The target is the transcription elongation factor GreA from Eubacteriales.

Target sequence: MSQSKISASTKKKLEEELEYLISVGREEIAQKIKEARSFGDLSENSEYDEAKNEQAKLEAKISKLEDMINNSIVIADDELSSEEVGLGCIVKLKDLNKNVELQYSIVSSFEANPSEGKISDQSPLGKLMLGKKVGAVVELAAVNRKFEILEISLQ

Starting minibinder: GEEEMIRLFERAVTYWMLHEPSEMVLRASRYVERRIRRAGERGEMSRELAEEFRGYIRRMQREVRRAMQ

Predicted starting complex, target first:
């Protein structure tokens, strides 16, 4: 099993997201389930089913974050360069179709914010870049886009 | 017109593939596919163009699913 390398600051952000989901997220879902059950009319069981589906999705997110945190190797901030793309990296790309340079931070889906250049490691582009090195070309064939990785750094 | 609507959807799909988690891309693309199918059925778009674009969406969905493996 391969382990991802992440910065200490990235691991801290993942731990904060996990804590939020466990504390606030679980409480909100528990309240929704309680409210759904408190109505005496069985015709309202669809709200209960929806709440249970939301609970399952929340628990899957929690489990995934726990796996990421537990299976990651933390590297020191003074080791800011990286040989390969991973969560917490800043990646400089060349869009080979438009001949322009782009820069993205690879972050968790909770932190993703395209207007700030933060893309999810779970996006189609982000997943293609994970594990790649400088010089690699990644292709999103369905949308006819190719990107060359020019530079990888952390943070 | 209908050409402009297709360009907007293509830009949205590209944006999603760059920025959004794969599960969200698949979900949003199914919404777009349904909108295009209905547009073709209602005569708001030619059926040929609607099916061509739906083919594009299905190819994109297959690519996204392969990357998730």
């Amino acid at each position: 099993m391969s382990q991802s390398k992440i910065s200490a600051s990235t691991k801290k952000k993942l731990e904060e997201e996990l804590e939020y989901l466990i504390s606030v997220g679980r409480e909100e879902i528990a309240q929704k389930i309680k409210e759904a059950r408190s109505f005496g009319d069985l015709s309202e069981n669809s709200e209960y089913d929806e709440a249970k589906n939301e609970q399952a999705k929340l628990e899957a997110k929690i489990s995934k974050l726990e796996d990421m945190i537990n299976n990651s190797i933390v590297i020191a901030d003074d080791e800011l360069s990286s040989e390969e793309v991973g969560l917490g990296c800043i990646v400089k790309l060349k869009d080979l179709n438009k001949n322009v340079e782009l820069q993205y931070s690879i972050v968790s889906s909770f932190e993703a914010n395209p207007s700030e250049g933060k893309i999810s490691d779970q996006s189609p582009l982000g997943k293609l870049m994970l594990g790649k090195k400088v010089g690699a070309v990644v292709e999103l064939a369905a949308v006819n886009r190719k990107f060359e990785i020019l530079e990888i750094s952390l943070q | 017109g209908e050409e402009e609507m297709i360009r907007l959807f293509e830009r949205a799909v590209t944006y999603w593939m760059l920025h959004e988690p794969s599960e969200m891309v698949l979900r949003a693309s199914r919404y777009v596919e349904r909108r295009i199918r209905r547009a073709g059925e209602r005569g708001e778009m030619s059926r040929e163009l609607a099916e061509e674009f739906r083919g594009y969406i299905r190819r994109m969905q297959r690519e996204v699913r392969r990357a998730m493996q």

All structures and binding outcomes here are computed predictions, not laboratory measurements.

## Candidate 1

Q: What does L18→N/P21→T/V25→K do to the binder?

A: It is predicted to weaken binding, so the starting design remains the baseline. Binder L18 originally rests against target L125 and F147, P21 against target S120, and V25 against target P124. Making all three polar probably costs hydrophobic contact, though the candidate cannot be placed reliably.

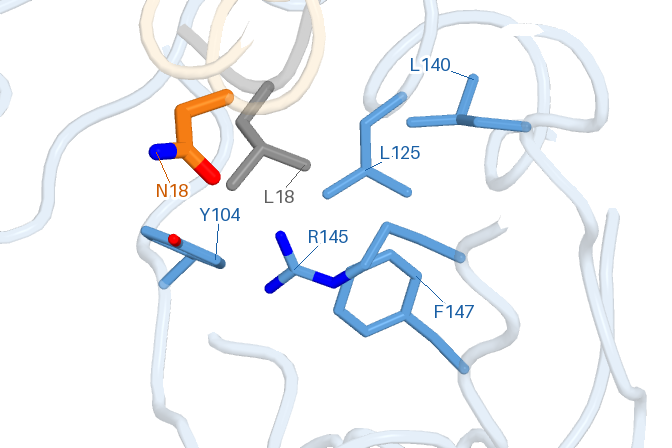
L18→N overlaid on the earlier pose near target L125 and F147, with the old side chain gray, the new one orange and target residues blue. Here and below, any dashes link polar atoms that lie close in one sampled model; the description keeps to bonds found in a majority of the models.

## Candidate 2

Q: How does M17→L/L18→I/P21→I/Y56→G fare?

A: It is predicted to bind more weakly and is dropped. In the baseline, binder M17 lies against target P124, L140 and V143. No dependable pose emerges after the change. Reshaped side chains may fit poorly, or glycine may loosen the binder's third helix.

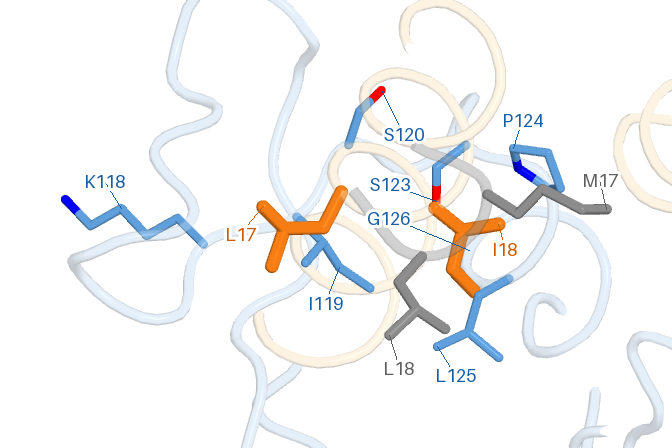
M17→L/L18→I overlaid on the earlier pose near target S123, P124 and L125.

## Candidate 3

Q: What about Y56→M/A67→P, both in the third helix?

A: This candidate is predicted to bind much more tightly and becomes the baseline. Binder M56 only grazes target A142 and V143, as the tyrosine did, and position 67 loses a faint touch with target K127. Elsewhere, binder V13 gains contact with target V143. A slimmer residue at 56 may let the helices settle, but neither mutation is tested alone.

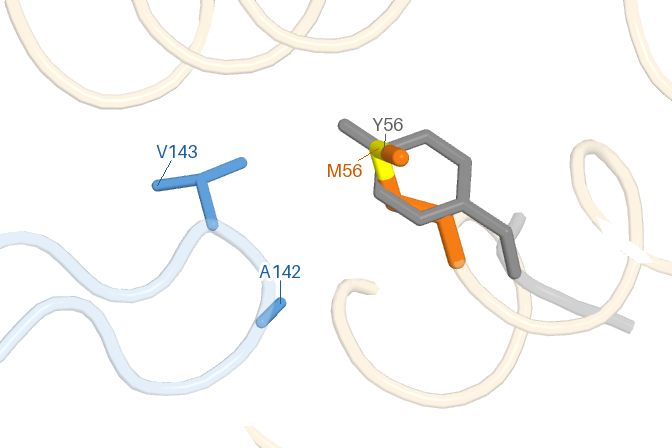
Y56→M beside target A142 and V143.

## Candidate 4

Q: What follows from H19→N/G40→A?

A: The pair is predicted to be harmful, and the baseline stays. In the binder's loop, H19 touches target P114 and I119, whereas asparagine keeps only P114. Binder position 40 has no lasting contact either way. Losing I119 may matter in this pose, although an effect of alanine on the second helix cannot be excluded.

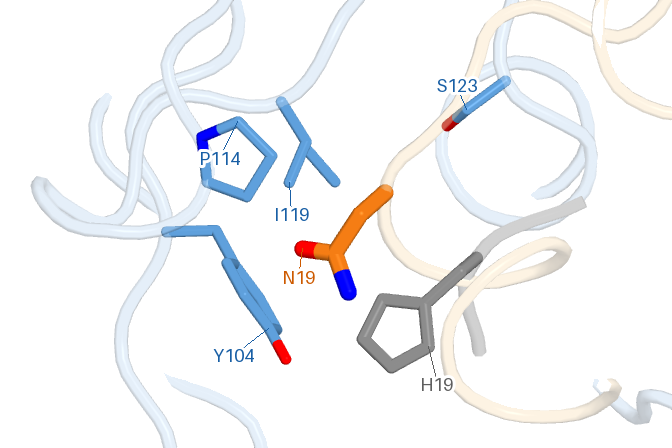
H19→N near target Y104, P114 and I119.

## Candidate 5

Q: How does the binder respond to E20→Q/P21→I/R59→M?

A: It is predicted to bind far more weakly, so none of these is kept. Binder E20 and P21 skim the target around Q122 and S123, while binder R59 leans on target A142. Removing two charges and a loop-stiffening proline could disturb that arrangement, but the new pose is too uncertain to tell.

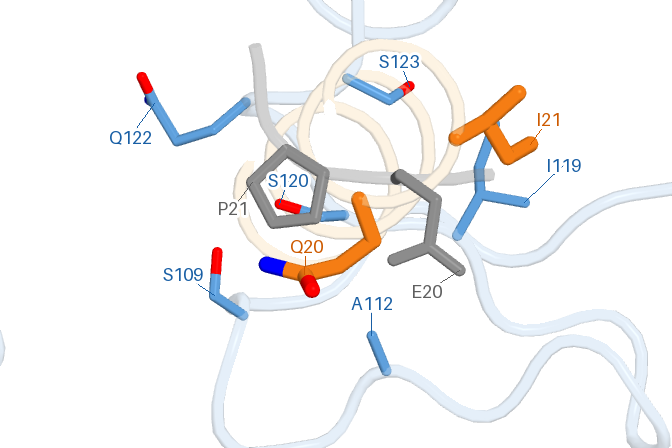
E20→Q/P21→I overlaid on the earlier pose near target S109, S120, Q122 and S123.

## Candidate 6

Q: What happens with W16→Y/H19→N/F53→Y?

A: These mutations are predicted to strengthen binding greatly, giving a new baseline. Binder Y16 sits against target P124, which tryptophan only brushed. Binder N19 makes just glancing contacts, and Y53 has no steady partner.

The whole pose also shifts. Binder E10 gains salt bridges to target K98 and R145, binder M17 trades target P124 and V143 for packing against L125, and binder L18 loses its backbone hydrogen bond to target S123. The new seating plausibly explains the gain. H19→N also appeared in candidate 4, so one losing combination need not rule out a mutation.

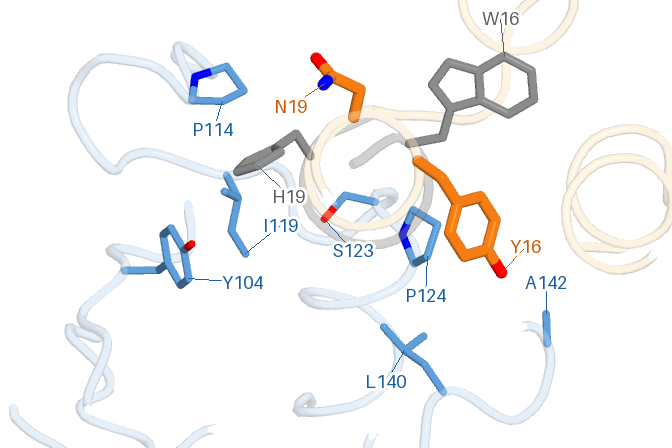
W16→Y/H19→N near target P114, I119, P124 and L140.

## Candidate 7

Q: Where does V13→M/P21→L/E63→Q lead?

A: It is predicted to weaken binding sharply and is set aside. Binder V13 meets target V143, while binder P21 and E63 lightly touch target Q122 and A142, respectively. Methionine might crowd the first helix's contact, or leucine might relax the loop, but there is no trustworthy pose to check.

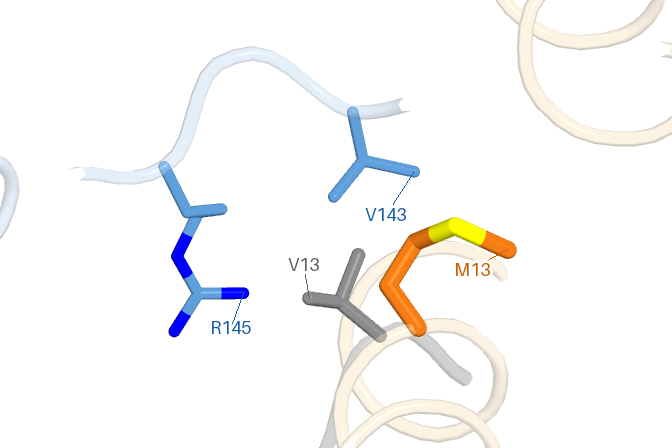
V13→M beside target V143 and R145.

## Candidate 8

Q: What is the effect of E23→P/S29→L/R47→E/P67→A?

A: The set is predicted to be helpful and becomes the baseline. None of these binder positions holds a steady target contact before or after, so contacts do not explain the result. The fold may benefit, since proline often suits the start of a helix, and leucine and alanine favor helical structure.

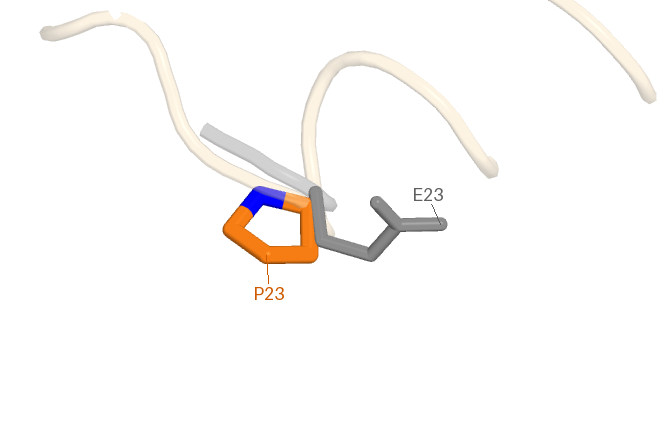
E23→P, with no target residue close enough to draw.

## Candidate 9

Q: How does F9→E/E20→S/R59→I compare?

A: It is predicted to bind more weakly, leaving the baseline in place. Binder E20 now hydrogen-bonds to target S109 and S120, and the shorter serine reaches only S120. Binder I59 still touches target A142 but cannot make arginine's hydrogen bond to its backbone. Binder position 9 loses a faint contact with target R145. The missing bonds may outweigh new contacts from binder Y16 and M17 around target V143.

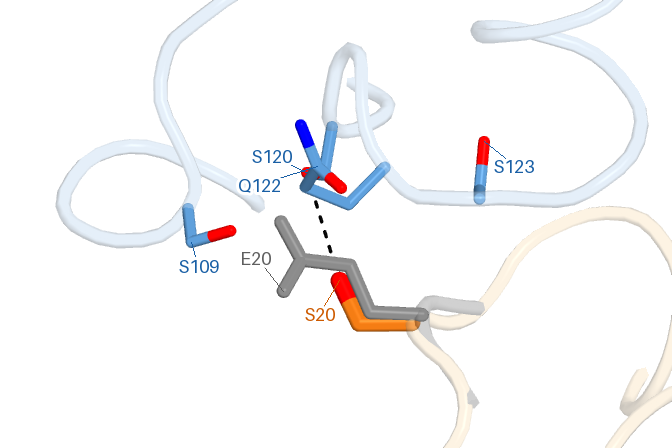
E20→S near target S109, S120 and Q122, with the old binder overlaid on the new pose.

## Candidate 10

Q: What comes of M56→I/M68→Q?

A: The pair is predicted to be harmless but brings no clear gain, so the baseline stays. Isoleucine at binder position 56 covers target V143 as methionine does, suggesting that either hydrophobic shape serves. Binder Y16 also picks up target V143, while position 68 stays off the interface.

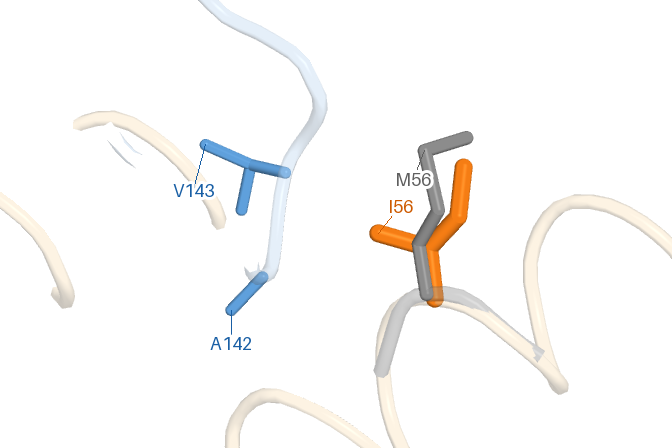
M56→I beside target A142 and V143.

## Candidate 11

Q: What does L18→Q/E20→H change?

A: It is predicted to be very harmful and is discarded. Binder Q18 keeps leucine's contacts with target Y104, P114 and I119 and adds a hydrogen bond to Y104. That bond may not repay the cost of burying an amide in a hydrophobic patch. Binder H20 retains the bond to target S109 but loses S120.

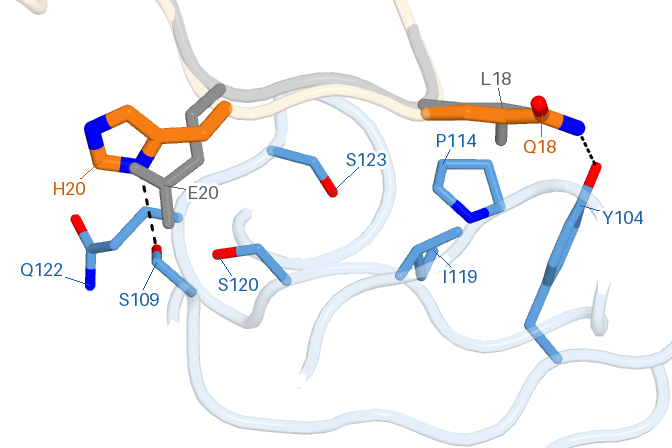
L18→Q/E20→H near target Y104, S109, P114, I119 and S120.

## Candidate 12

Q: How does V13→A/Y16→Q/M60→R/M68→F turn out?

A: This candidate is predicted to bind much more weakly, and the baseline holds. Binder Y16 covers target P124 and L140, whereas glutamine only skims P124 and V143. Binder R60 gains a hydrogen bond to the backbone of target A142, but binder R59 loses its own. Binder A13 still touches target V143, binder M56 no longer does, and binder F68 brushes target K57. Thinner hydrophobic coverage is a likely cost.

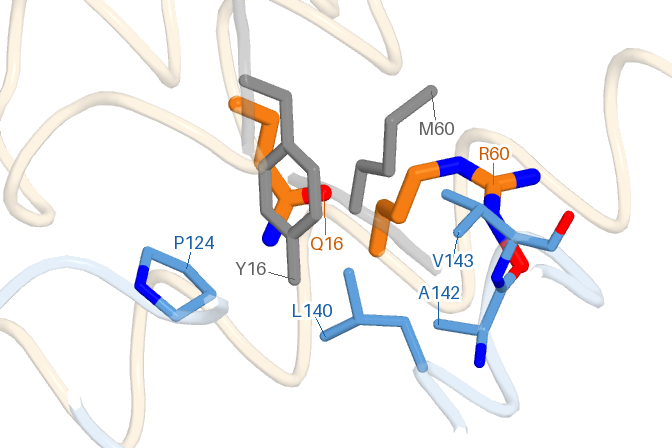
Y16→Q/M60→R near target P124, L140, A142 and V143.

## Candidate 13

Q: And M17→I/L18→F/M60→Y?

A: These are predicted to weaken binding substantially and are not kept. Binder I17 preserves the backbone hydrogen bond with target L125 but exchanges F147 for V143 and R145. Binder F18 adds target L125, and binder Y60 adds target A142. Meanwhile, the salt bridge from binder E10 to target K98 disappears, as does packing by binder M56 and R59. Bulkier or branched side chains may gain contacts by displacing their neighbors.

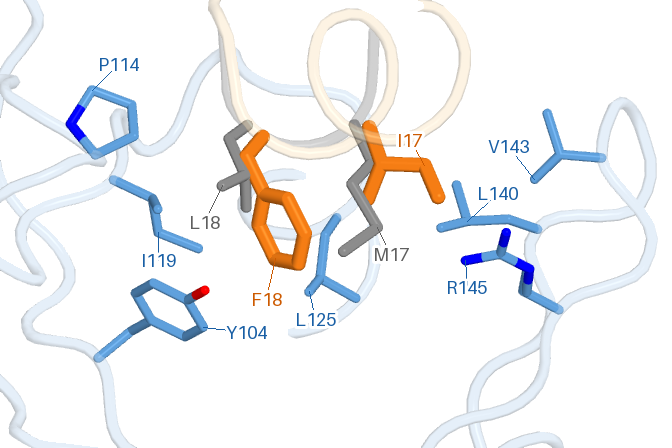
M17→I/L18→F near target Y104, I119, L125 and L140.

## Candidate 14

Q: What results from E10→N/V13→L/E63→I/M68→Y?

A: The combination is predicted to be harmful, so the baseline is unchanged. Neutral N10 on the binder hydrogen-bonds to target R145 but gives up the salt bridges to K98 and R145, a plausible reason for the decline. Binder L13 keeps target V143 and adds R145, while binder positions 63 and 68 still make little or no contact.

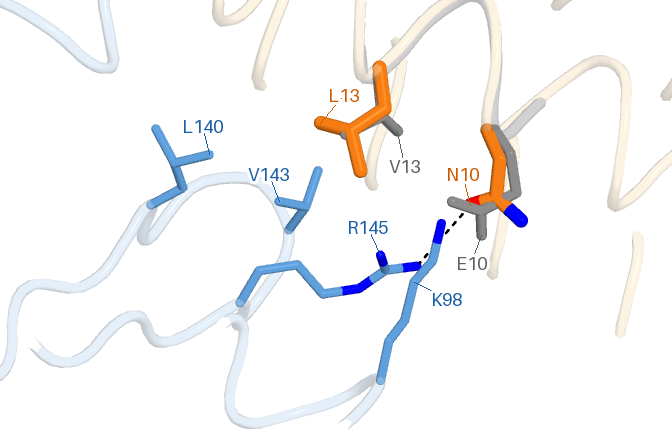
E10→N/V13→L near target K98, V143 and R145.

## Candidate 15

Q: How does Y16→F/M17→Q/L18→Q/R59→I perform?

A: It is predicted to bind far more weakly and is dropped. Binder F16 keeps target P124 but loses L140. Binder Q17 retains its backbone bond yet stops packing against target L125 and F147. Binder Q18 again bonds to target Y104, and binder I59 again lacks the bond to target A142. Two polar amides probably suit this greasy surface poorly, though their share cannot be isolated.

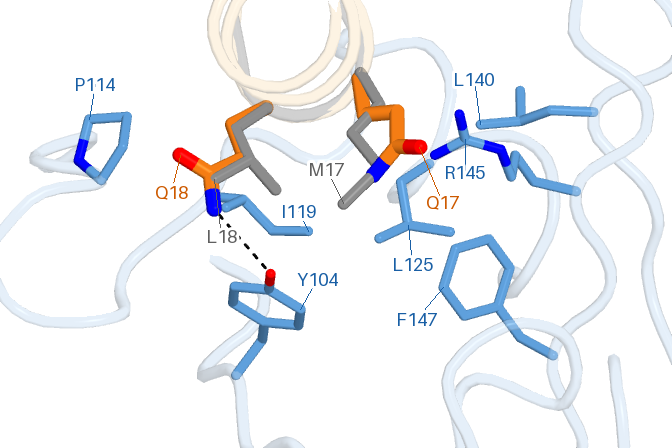
M17→Q/L18→Q near target Y104, I119, L125 and F147.

## Candidate 16

Q: What does E10→D/E20→N/R59→V/M68→W do?

A: It is predicted to weaken binding and is not adopted. Binder D10 preserves the salt bridges to target K98 and R145, and binder W68 finds no steady partner. Binder N20 bonds to target S120 but loses S109 and Q122, while binder V59 touches target A142 without bonding to its backbone. As in candidate 9, the lost hydrogen bonds may be responsible.

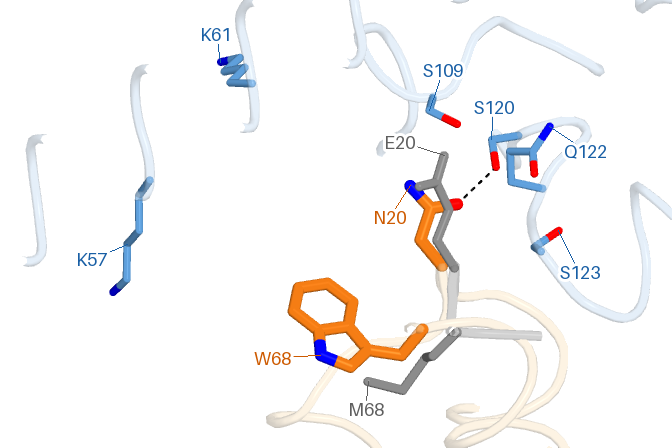
E20→N/M68→W with target K57, K61, S109, S120 and Q122.

## What GreA wants from a binder

The best design overall is candidate 8, which builds on candidates 3 and 6 while restoring A67. Its interface is modelled with confidence, and it is predicted to bind much more tightly than the start.

Final sequence: GEEEMIRLFERAVTYYMLNEPSPMVLRALRYVERRIRRAGERGEMSEELAEEYRGMIRRMQREVRRAMQ

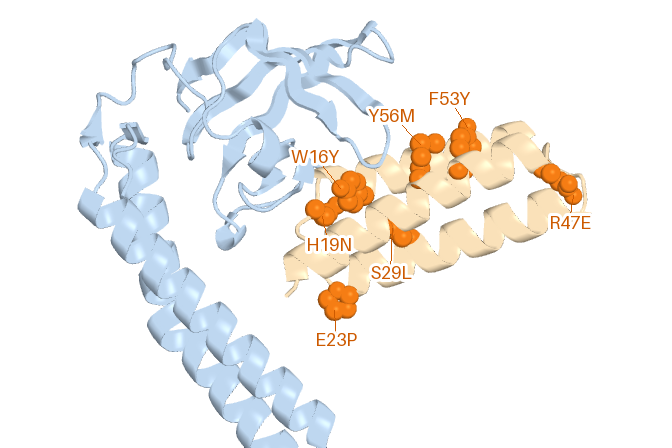
The final complex, with the target pale blue, the binder pale orange and side chains that differ from the start as orange spheres.

The predictions favor a hydrophobic face on the binder's first helix. There, V13 meets target V143, aromatic Y16 covers target P124 and L140, and L18 fits against target Y104, P114 and I119. The binder's flexible M17 reaches target L125, L140 and F147, while its backbone bonds to L125. From the binder's third helix, M56 and M60 also cover target V143, with isoleucine apparently tolerated at 56.

Around this core, the predictions favor an acid at binder position 10 for target K98 and R145, glutamate at 20 to span target S109 and S120, and arginine at 59 for the backbone of target A142. They disfavor combinations that put polar residues in the core, crowd it with larger rings, remove these outer bonds or replace the binder's loop proline, P21. Because every candidate combines mutations, each single-position preference remains an inference.